The target was the DUF7344 domain-containing protein from Haloterrigena.

Target sequence: MTECPIVNRNDVEVCSCTAGNVLRLLSNARRRTVVSVLERSERDSMDVDRLVSTLADEHTDMSAETWKMELHHRHLPALEDGDVIEYDSRSGTVRYYRCKLIADVLAAVEANCSRR

Starting binder sequence: SIWEELKNYSWYEVYLSFVKDQGVSDEEIRKYYREIDRLEDEGYSDVEQMKKLVELFKEDGYDFEDFFKRYVRRNQ

In silico complex, binder last:
């Protein structure tokens, strides 16, 4: 479990595990789905292509191509701006910074709401 | 209107086809998604979000209505 502050790959101290940041990022249902996949992974890093295939396999309301477009242009930028992930476009790898508050919010939404 | 016809299609797939057809840059696509996120936060309906997004396309020099007429013909 990652605690704040963390030192990112650019040697900058950041803290993403705040109420305002987490609630803002997790207000979008499809973004919650993305983060849930990252949270379930036993590793802190995941290939974006694997993330796309997992999303498309589990959530058939959008094609893999549409998930990929939304991921690259909507969700990864938002999550990176919130310091929850780091995306390396050269390797295609997403590094996820775990946060207890994110896990708890996701669990609470799943326990009380099935979908948005 | 085009809004009534849009109900017959997946907005996500129409939007994807539009950005490919018009050659919309990655930076513009990110701008459009930032606007969609803002509108969702402000509580706008899906229809109002689409209308506002189409206005933004027009401001950026894209003709969504012409594209969508072609899209409908291709998918009939």
């Amino acid at each position: 479990m990652t605690e704040c502050p963390i030192v990112n790959r650019n040697d900058v101290e950041v803290c993403s595990c705040t109420a305002g940041n987490v609630l803002r990022l997790l207000s979008n249902a499809r973004r919650r789905t993305v983060v849930s996949v990252l949270e379930r992974s036993e590793r802190d890093s995941m290939d974006v292509d694997r993330l796309v295939s997992t999303l498309a396999d589990e959530h058939t309301d959008m094609s893999a191509e549409t998930w990929k477009m939304e991921l690259h242009h909507r969700h990864l930028p938002a999550l990176e701006d919130g310091d929850v992930i780091e995306y390396d476009s050269r390797s295609g790898t997403v590094r996820y910074y775990r946060c207890k508050l994110i896990a708890d919010v996701l669990a609470a939404v799943e326990a009380n709401c099935s979908r948005r | 209107s085009i809004w009534e016809e849009l109900k017959n299609y997946s907005w996500y797939e129409v939007y994807l086809s539009f950005v490919k057809d018009q050659g919309v840059s990655d930076e513009e696509i990110r701008k459009y998604y930032r606007e969609i996120d803002r509108l969702e936060d402000e509580g706008y309906s899906d229809v109002e979000q689409m209308k506002k997004l189409v206005e933004l396309f027009k401001e950026d020099g894209y003709d969504f209505e012409d594209f969508f007429k072609r899209y409908v013909r291709r998918n009939q």

All structures and binding outcomes described here were computed, not measured.

## Candidate 1: Y12S

Y12S greatly improved predicted binding and became the current lead. In the binder's second helix, tyrosine had lain against target R30 and M62 and hydrogen-bonded to that arginine. Serine kept the bond and added one to target E70, suggesting that a small hydroxyl side chain fitted better between these charged residues.

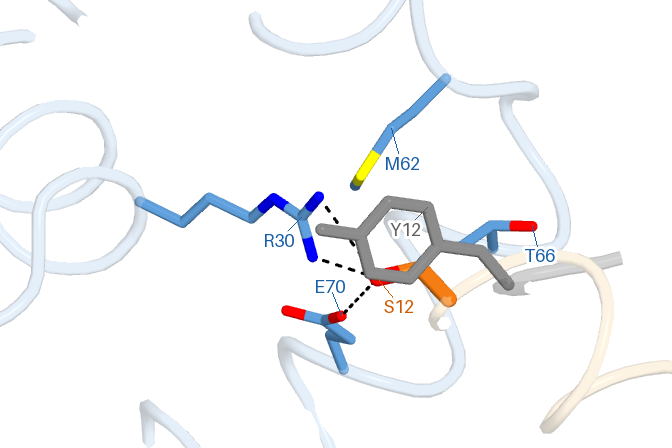
Y12S near target R30, M62 and E70, with the old side chain gray, the new one orange and target residues blue. Each close-up shows one of several predicted models, with close polar atoms joined by dashes; the text follows the consensus of the predictions, so the two can differ.

## Candidate 2: L16E/D41T

L16E/D41T gave a poorer predicted binder. Leucine had rested against target E65, T66 and M69. Glutamate kept those contacts and hydrogen-bonded to T66, but brought its negative charge close to E65. Repulsion was plausible, although D41T, which lost a glancing contact with target R24 and S27, could have contributed.

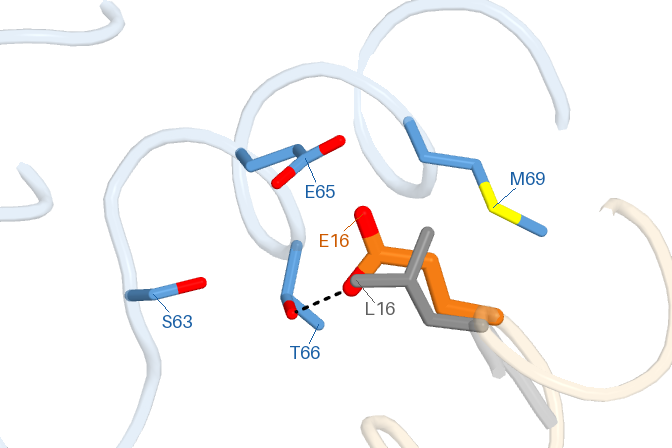
L16E beside target E65, T66 and M69.

## Candidate 3: Y33W

Y33W was predicted to be severely damaging. The tyrosine, in the binder's third helix, had nestled among target E70, H73 and R74. With tryptophan the binder could not be placed reliably, perhaps because the larger ring did not fit.

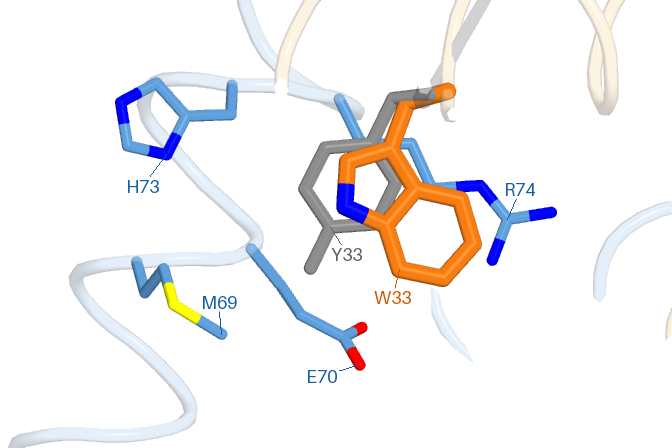
Y33W with target E70, H73 and R74.

## Candidate 4: D26S

D26S left predicted binding essentially unchanged, and the current lead stayed. Aspartate had leaned on target H73, whereas serine only grazed it, so this contact seemed to contribute little.

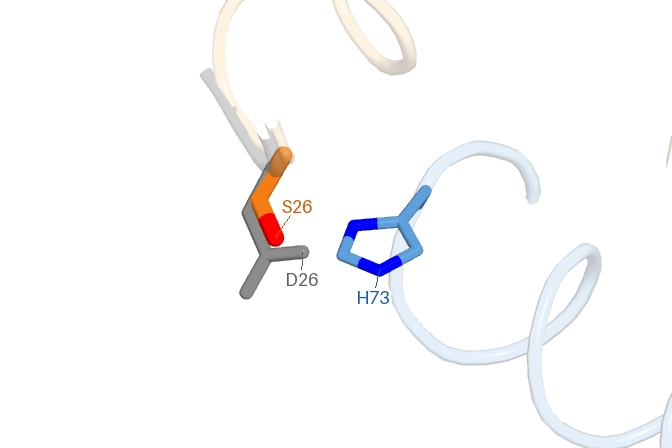
D26S next to target H73.

## Candidate 5: K20Q

K20Q was predicted to be tolerated, with no gain, and was not kept. The lysine's salt bridge to target E65 became a hydrogen bond from glutamine. A neutral polar partner apparently served about as well.

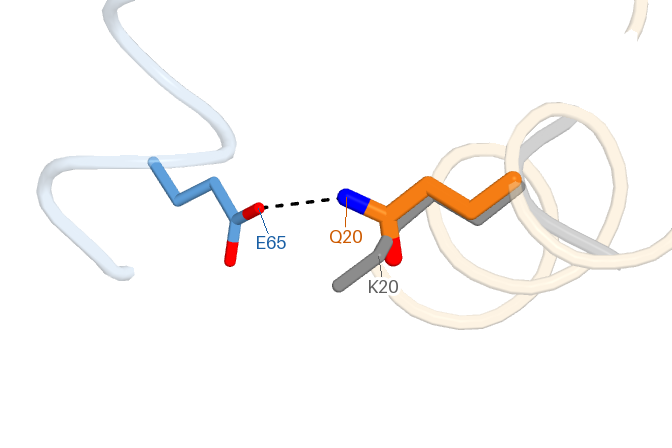
K20Q opposite target E65.

## Candidate 6: E13D/D37E

By the model, E13D/D37E was far less likely to bind. Binder E13 had hydrogen-bonded to target T66 and the backbone of S63, while binder D37 had formed salt bridges with target R31 and R74. Both charges were preserved, yet no dependable complex emerged. Side-chain length probably mattered, at one site or both.

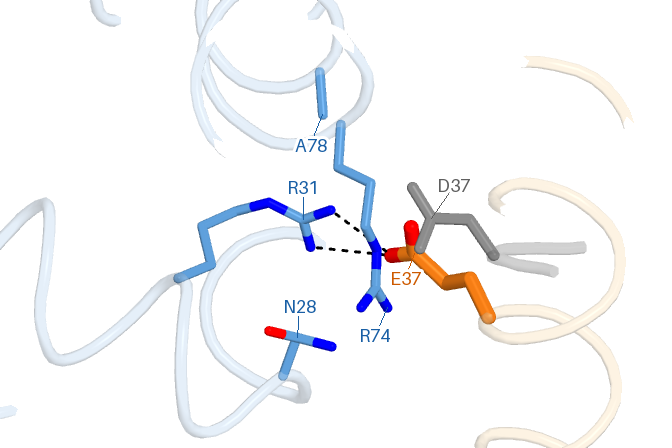
D37E, one of the two replacements, near target R31 and R74.

## Candidate 7: D26F/E40M

With D26F/E40M, predicted binding stayed about level, and neither replacement was retained. Phenylalanine met target H73 as aspartate had. Methionine gave up the salt bridge to target R74, only brushing it and N28. Either that bridge was dispensable or the ring compensated for it.

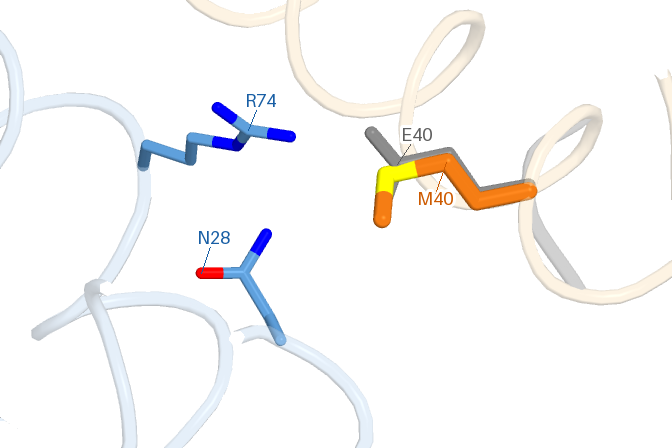
E40M beside target N28 and R74.

## Candidate 8: L16Y

L16Y was predicted to improve binding and joined Y12S in the current lead. Tyrosine covered target E65, T66 and M69 as leucine had, while binder V19 and I29 now also reached M69. Fuller packing around the methionine probably outweighed the loss of two polar links, from binder S12 to target E70 and binder K20 to target E65.

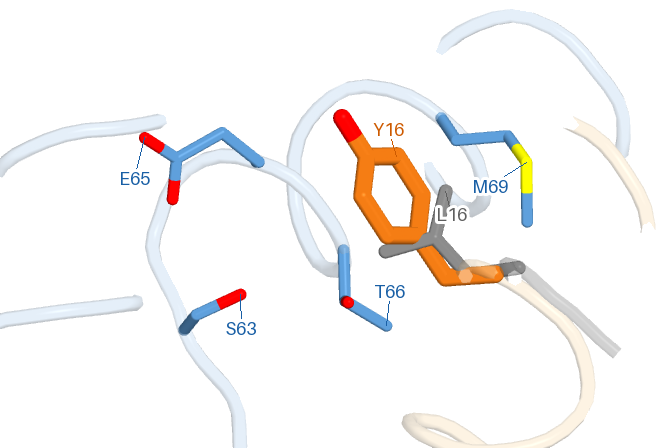
L16Y against target E65, T66 and M69.

## Candidate 9: Y16P

Y16P sharply reduced predicted binding. Of the tyrosine's three target partners, proline kept only M69, and binder E13 lost its hydrogen bonds to target S63 and T66. Proline lacks a backbone amide hydrogen, so it may have distorted the second helix as well as covering less surface.

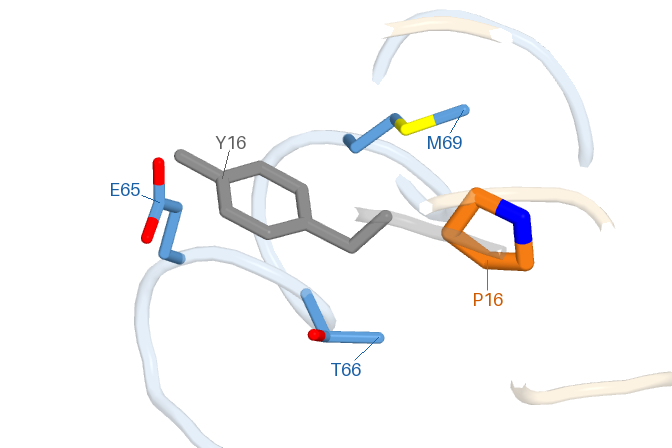
Y16P with target E65, T66 and M69.

## Candidate 10: E13K

E13K was predicted to impair binding severely, and the model could not settle on a complex. Glutamate had accepted hydrogen bonds at target S63 and T66, near the start of a helix, where acidic groups are often welcome. Lysine reversed the charge and could not act as an acceptor.

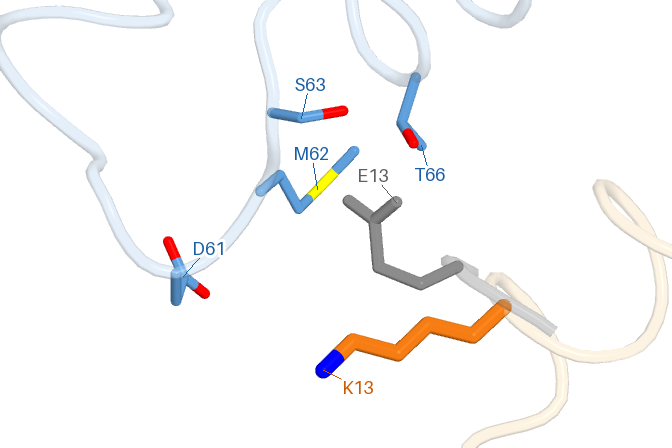
E13K near target M62, S63 and T66.

## Candidate 11: D37E

On its own, D37E made a much poorer predicted binder. Glutamate kept both salt bridges to target R31 and R74, but binder I29 lost contact with target M69, and binder R30 lost its hydrogen bond to target H73. The extra methylene may have nudged the third helix out of position, though the contacts hardly explained so large a drop.

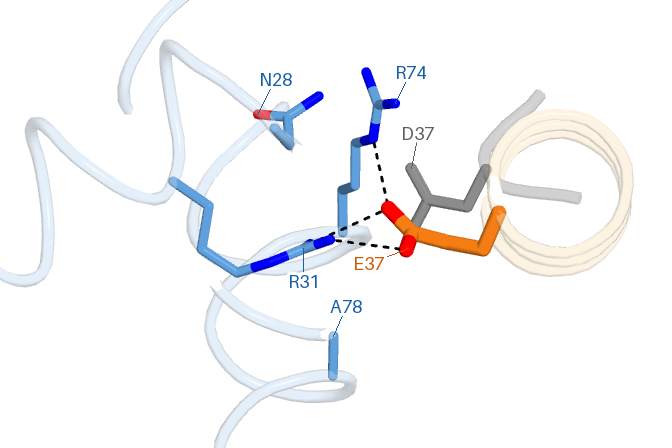
D37E facing target R31 and R74.

## Candidate 12: D37H

Predicted binding was also greatly reduced by D37H. Histidine lay against target R74 and hydrogen-bonded to the backbone of H73, but both of the aspartate's salt bridges vanished. In the shifted complex, binder V19 and I29 also left target M69. Together with D37E, this suggested that the site needed both negative charge and a short reach.

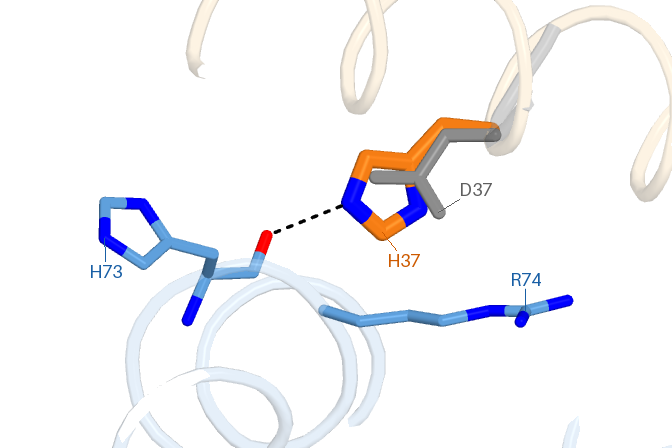
D37H near target H73 and R74, with the old binder superimposed on the new pose.

## Candidate 13: E40F

E40F was predicted to impair binding. Glutamate's hydrogen bond to target N28 and salt bridge to target R74 gave way to a ring resting on target S27. Since methionine had been tolerated here alongside D26F, the rigid bulk may have mattered as well as the missing charge.

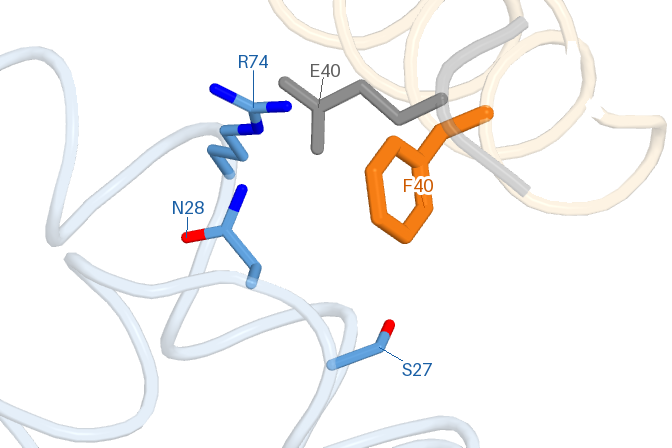
E40F with target S27, N28 and R74.

## Candidate 14: Y33T

Y33T left the design far less likely to bind, by the model, and no trustworthy arrangement was found. Threonine was presumably too short to span target E70, H73 and R74. With both a larger and a smaller residue faring badly, tyrosine looked closely matched to this site.

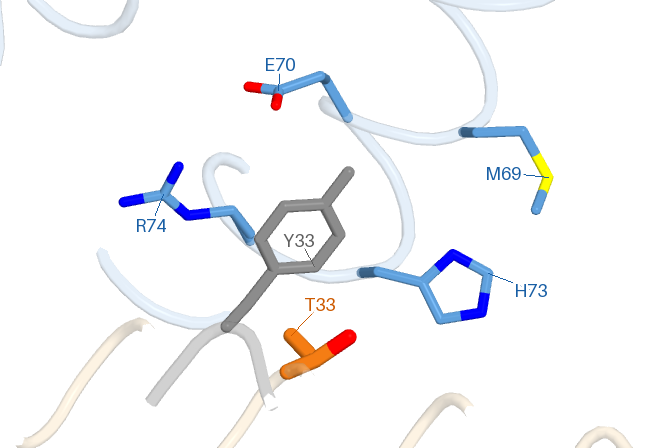
Y33T opposite target E70, H73 and R74.

## Candidate 15: I36M/E59K

I36M/E59K was predicted to be advantageous, and both replacements entered the current lead. Methionine only skimmed target R74, like isoleucine, and position 59, in the binder's fourth helix, made no lasting target contact with either residue. Binder S12 regained its bond to target E70, and binder Y33 again reached target M69. The benefit seemed indirect and could not be assigned to either replacement.

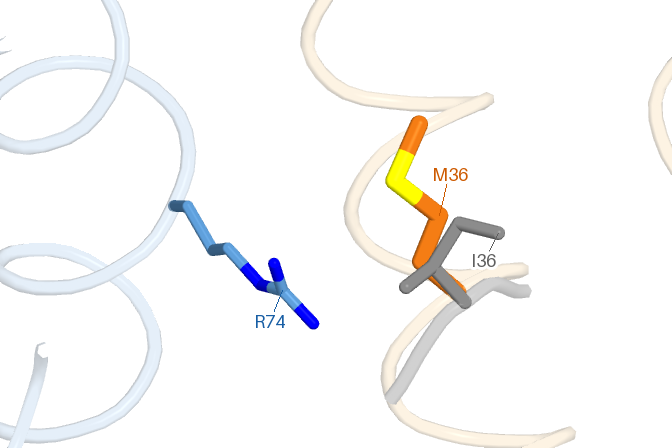
I36M close to target R74.

## Candidate 16: Y16R/M36I

Y16R/M36I reduced predicted binding markedly. Arginine kept the tyrosine's contacts with target E65, T66 and M69 and hydrogen-bonded to T66, but binder I29 lost touch with M69. The restored isoleucine remained at the fringe of target R74. A flexible, charged chain may have covered this patch less well than a ring, though the reversion could have shared responsibility.

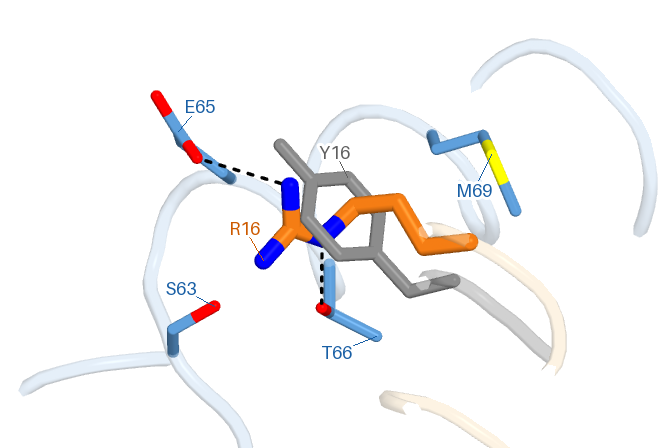
Y16R beside target E65, T66 and M69.

## Candidate 17: S12I

S12I was predicted to be highly damaging. Isoleucine traded the serine's hydrogen bonds to target R30 and E70 for contact with target M62. Binder I29 and R30 also lost links to target M69 and H73, respectively, hinting that the branched side chain disturbed the wider fit.

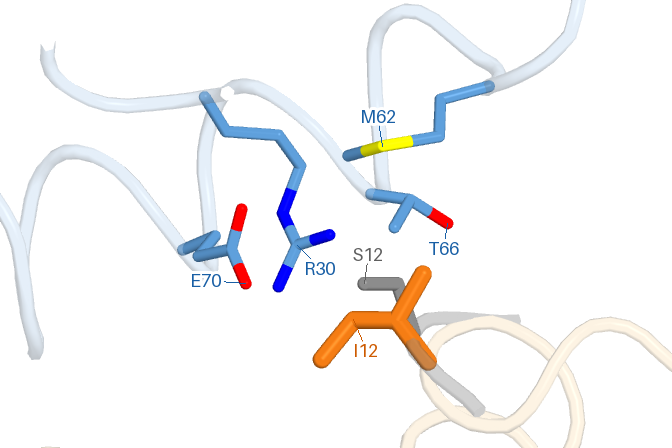
S12I among target R30, M62 and E70.

## Candidate 18: Y16F/D26H

Predicted binding was much the same after Y16F/D26H, so the current lead remained. Phenylalanine covered target E65, T66 and M69 just as tyrosine had, and histidine took over the aspartate's contact with target H73. The ring at position 16 therefore seemed more important than its hydroxyl.

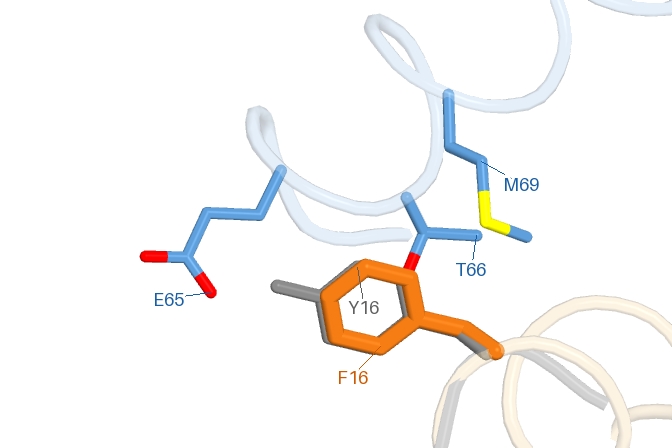
Y16F against target E65, T66 and M69.

## Candidate 19: S12F

S12F yielded a poorer predicted binder. Phenylalanine lay against target R30 and M62, much like the original tyrosine, but made neither of the serine's hydrogen bonds. As with isoleucine, nonpolar contact appeared an inadequate substitute.

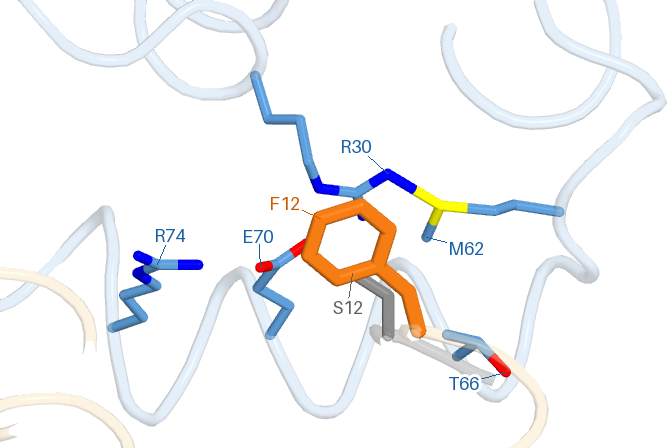
S12F near target R30, M62 and E70.

## The final design

The best design was candidate 15, carrying Y12S/L16Y/I36M/E59K. It was a far better predicted binder than the starting design, and its interface was modelled with confidence.

Final binder sequence: SIWEELKNYSWSEVYYSFVKDQGVSDEEIRKYYREMDRLEDEGYSDVEQMKKLVELFKKDGYDFEDFFKRYVRRNQ

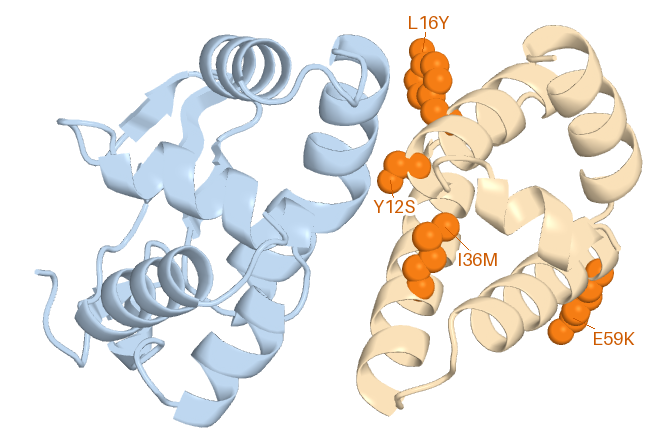
The final complex, with the target pale blue, the binder pale orange and side chains that differ from the start as orange spheres.

The predictions favored two binder helices laid over the target's stretch from E65 to R74. Target M69 was surrounded by binder Y15, Y16, V19, I29 and Y33. Position 16 did best with an aromatic ring, whereas proline, and charged residues tried in paired replacements, fared worse. Position 33 called for tyrosine, with neither tryptophan nor threonine accepted.

Around this core, the model preferred precisely sized polar residues: serine at binder position 12 for target R30 and E70, glutamate at 13 for target S63 and T66, and aspartate at 37 for target R31 and R74. Glutamate at 40 suited target N28 and R74 but seemed less critical. Binder positions 20 and 26 were permissive, and M36 and K59 were supported only as a pair. The changes to avoid, on these predictions, were bulk at 12, charge reversal at 13, a longer or uncharged side chain at 37, and phenylalanine at 40.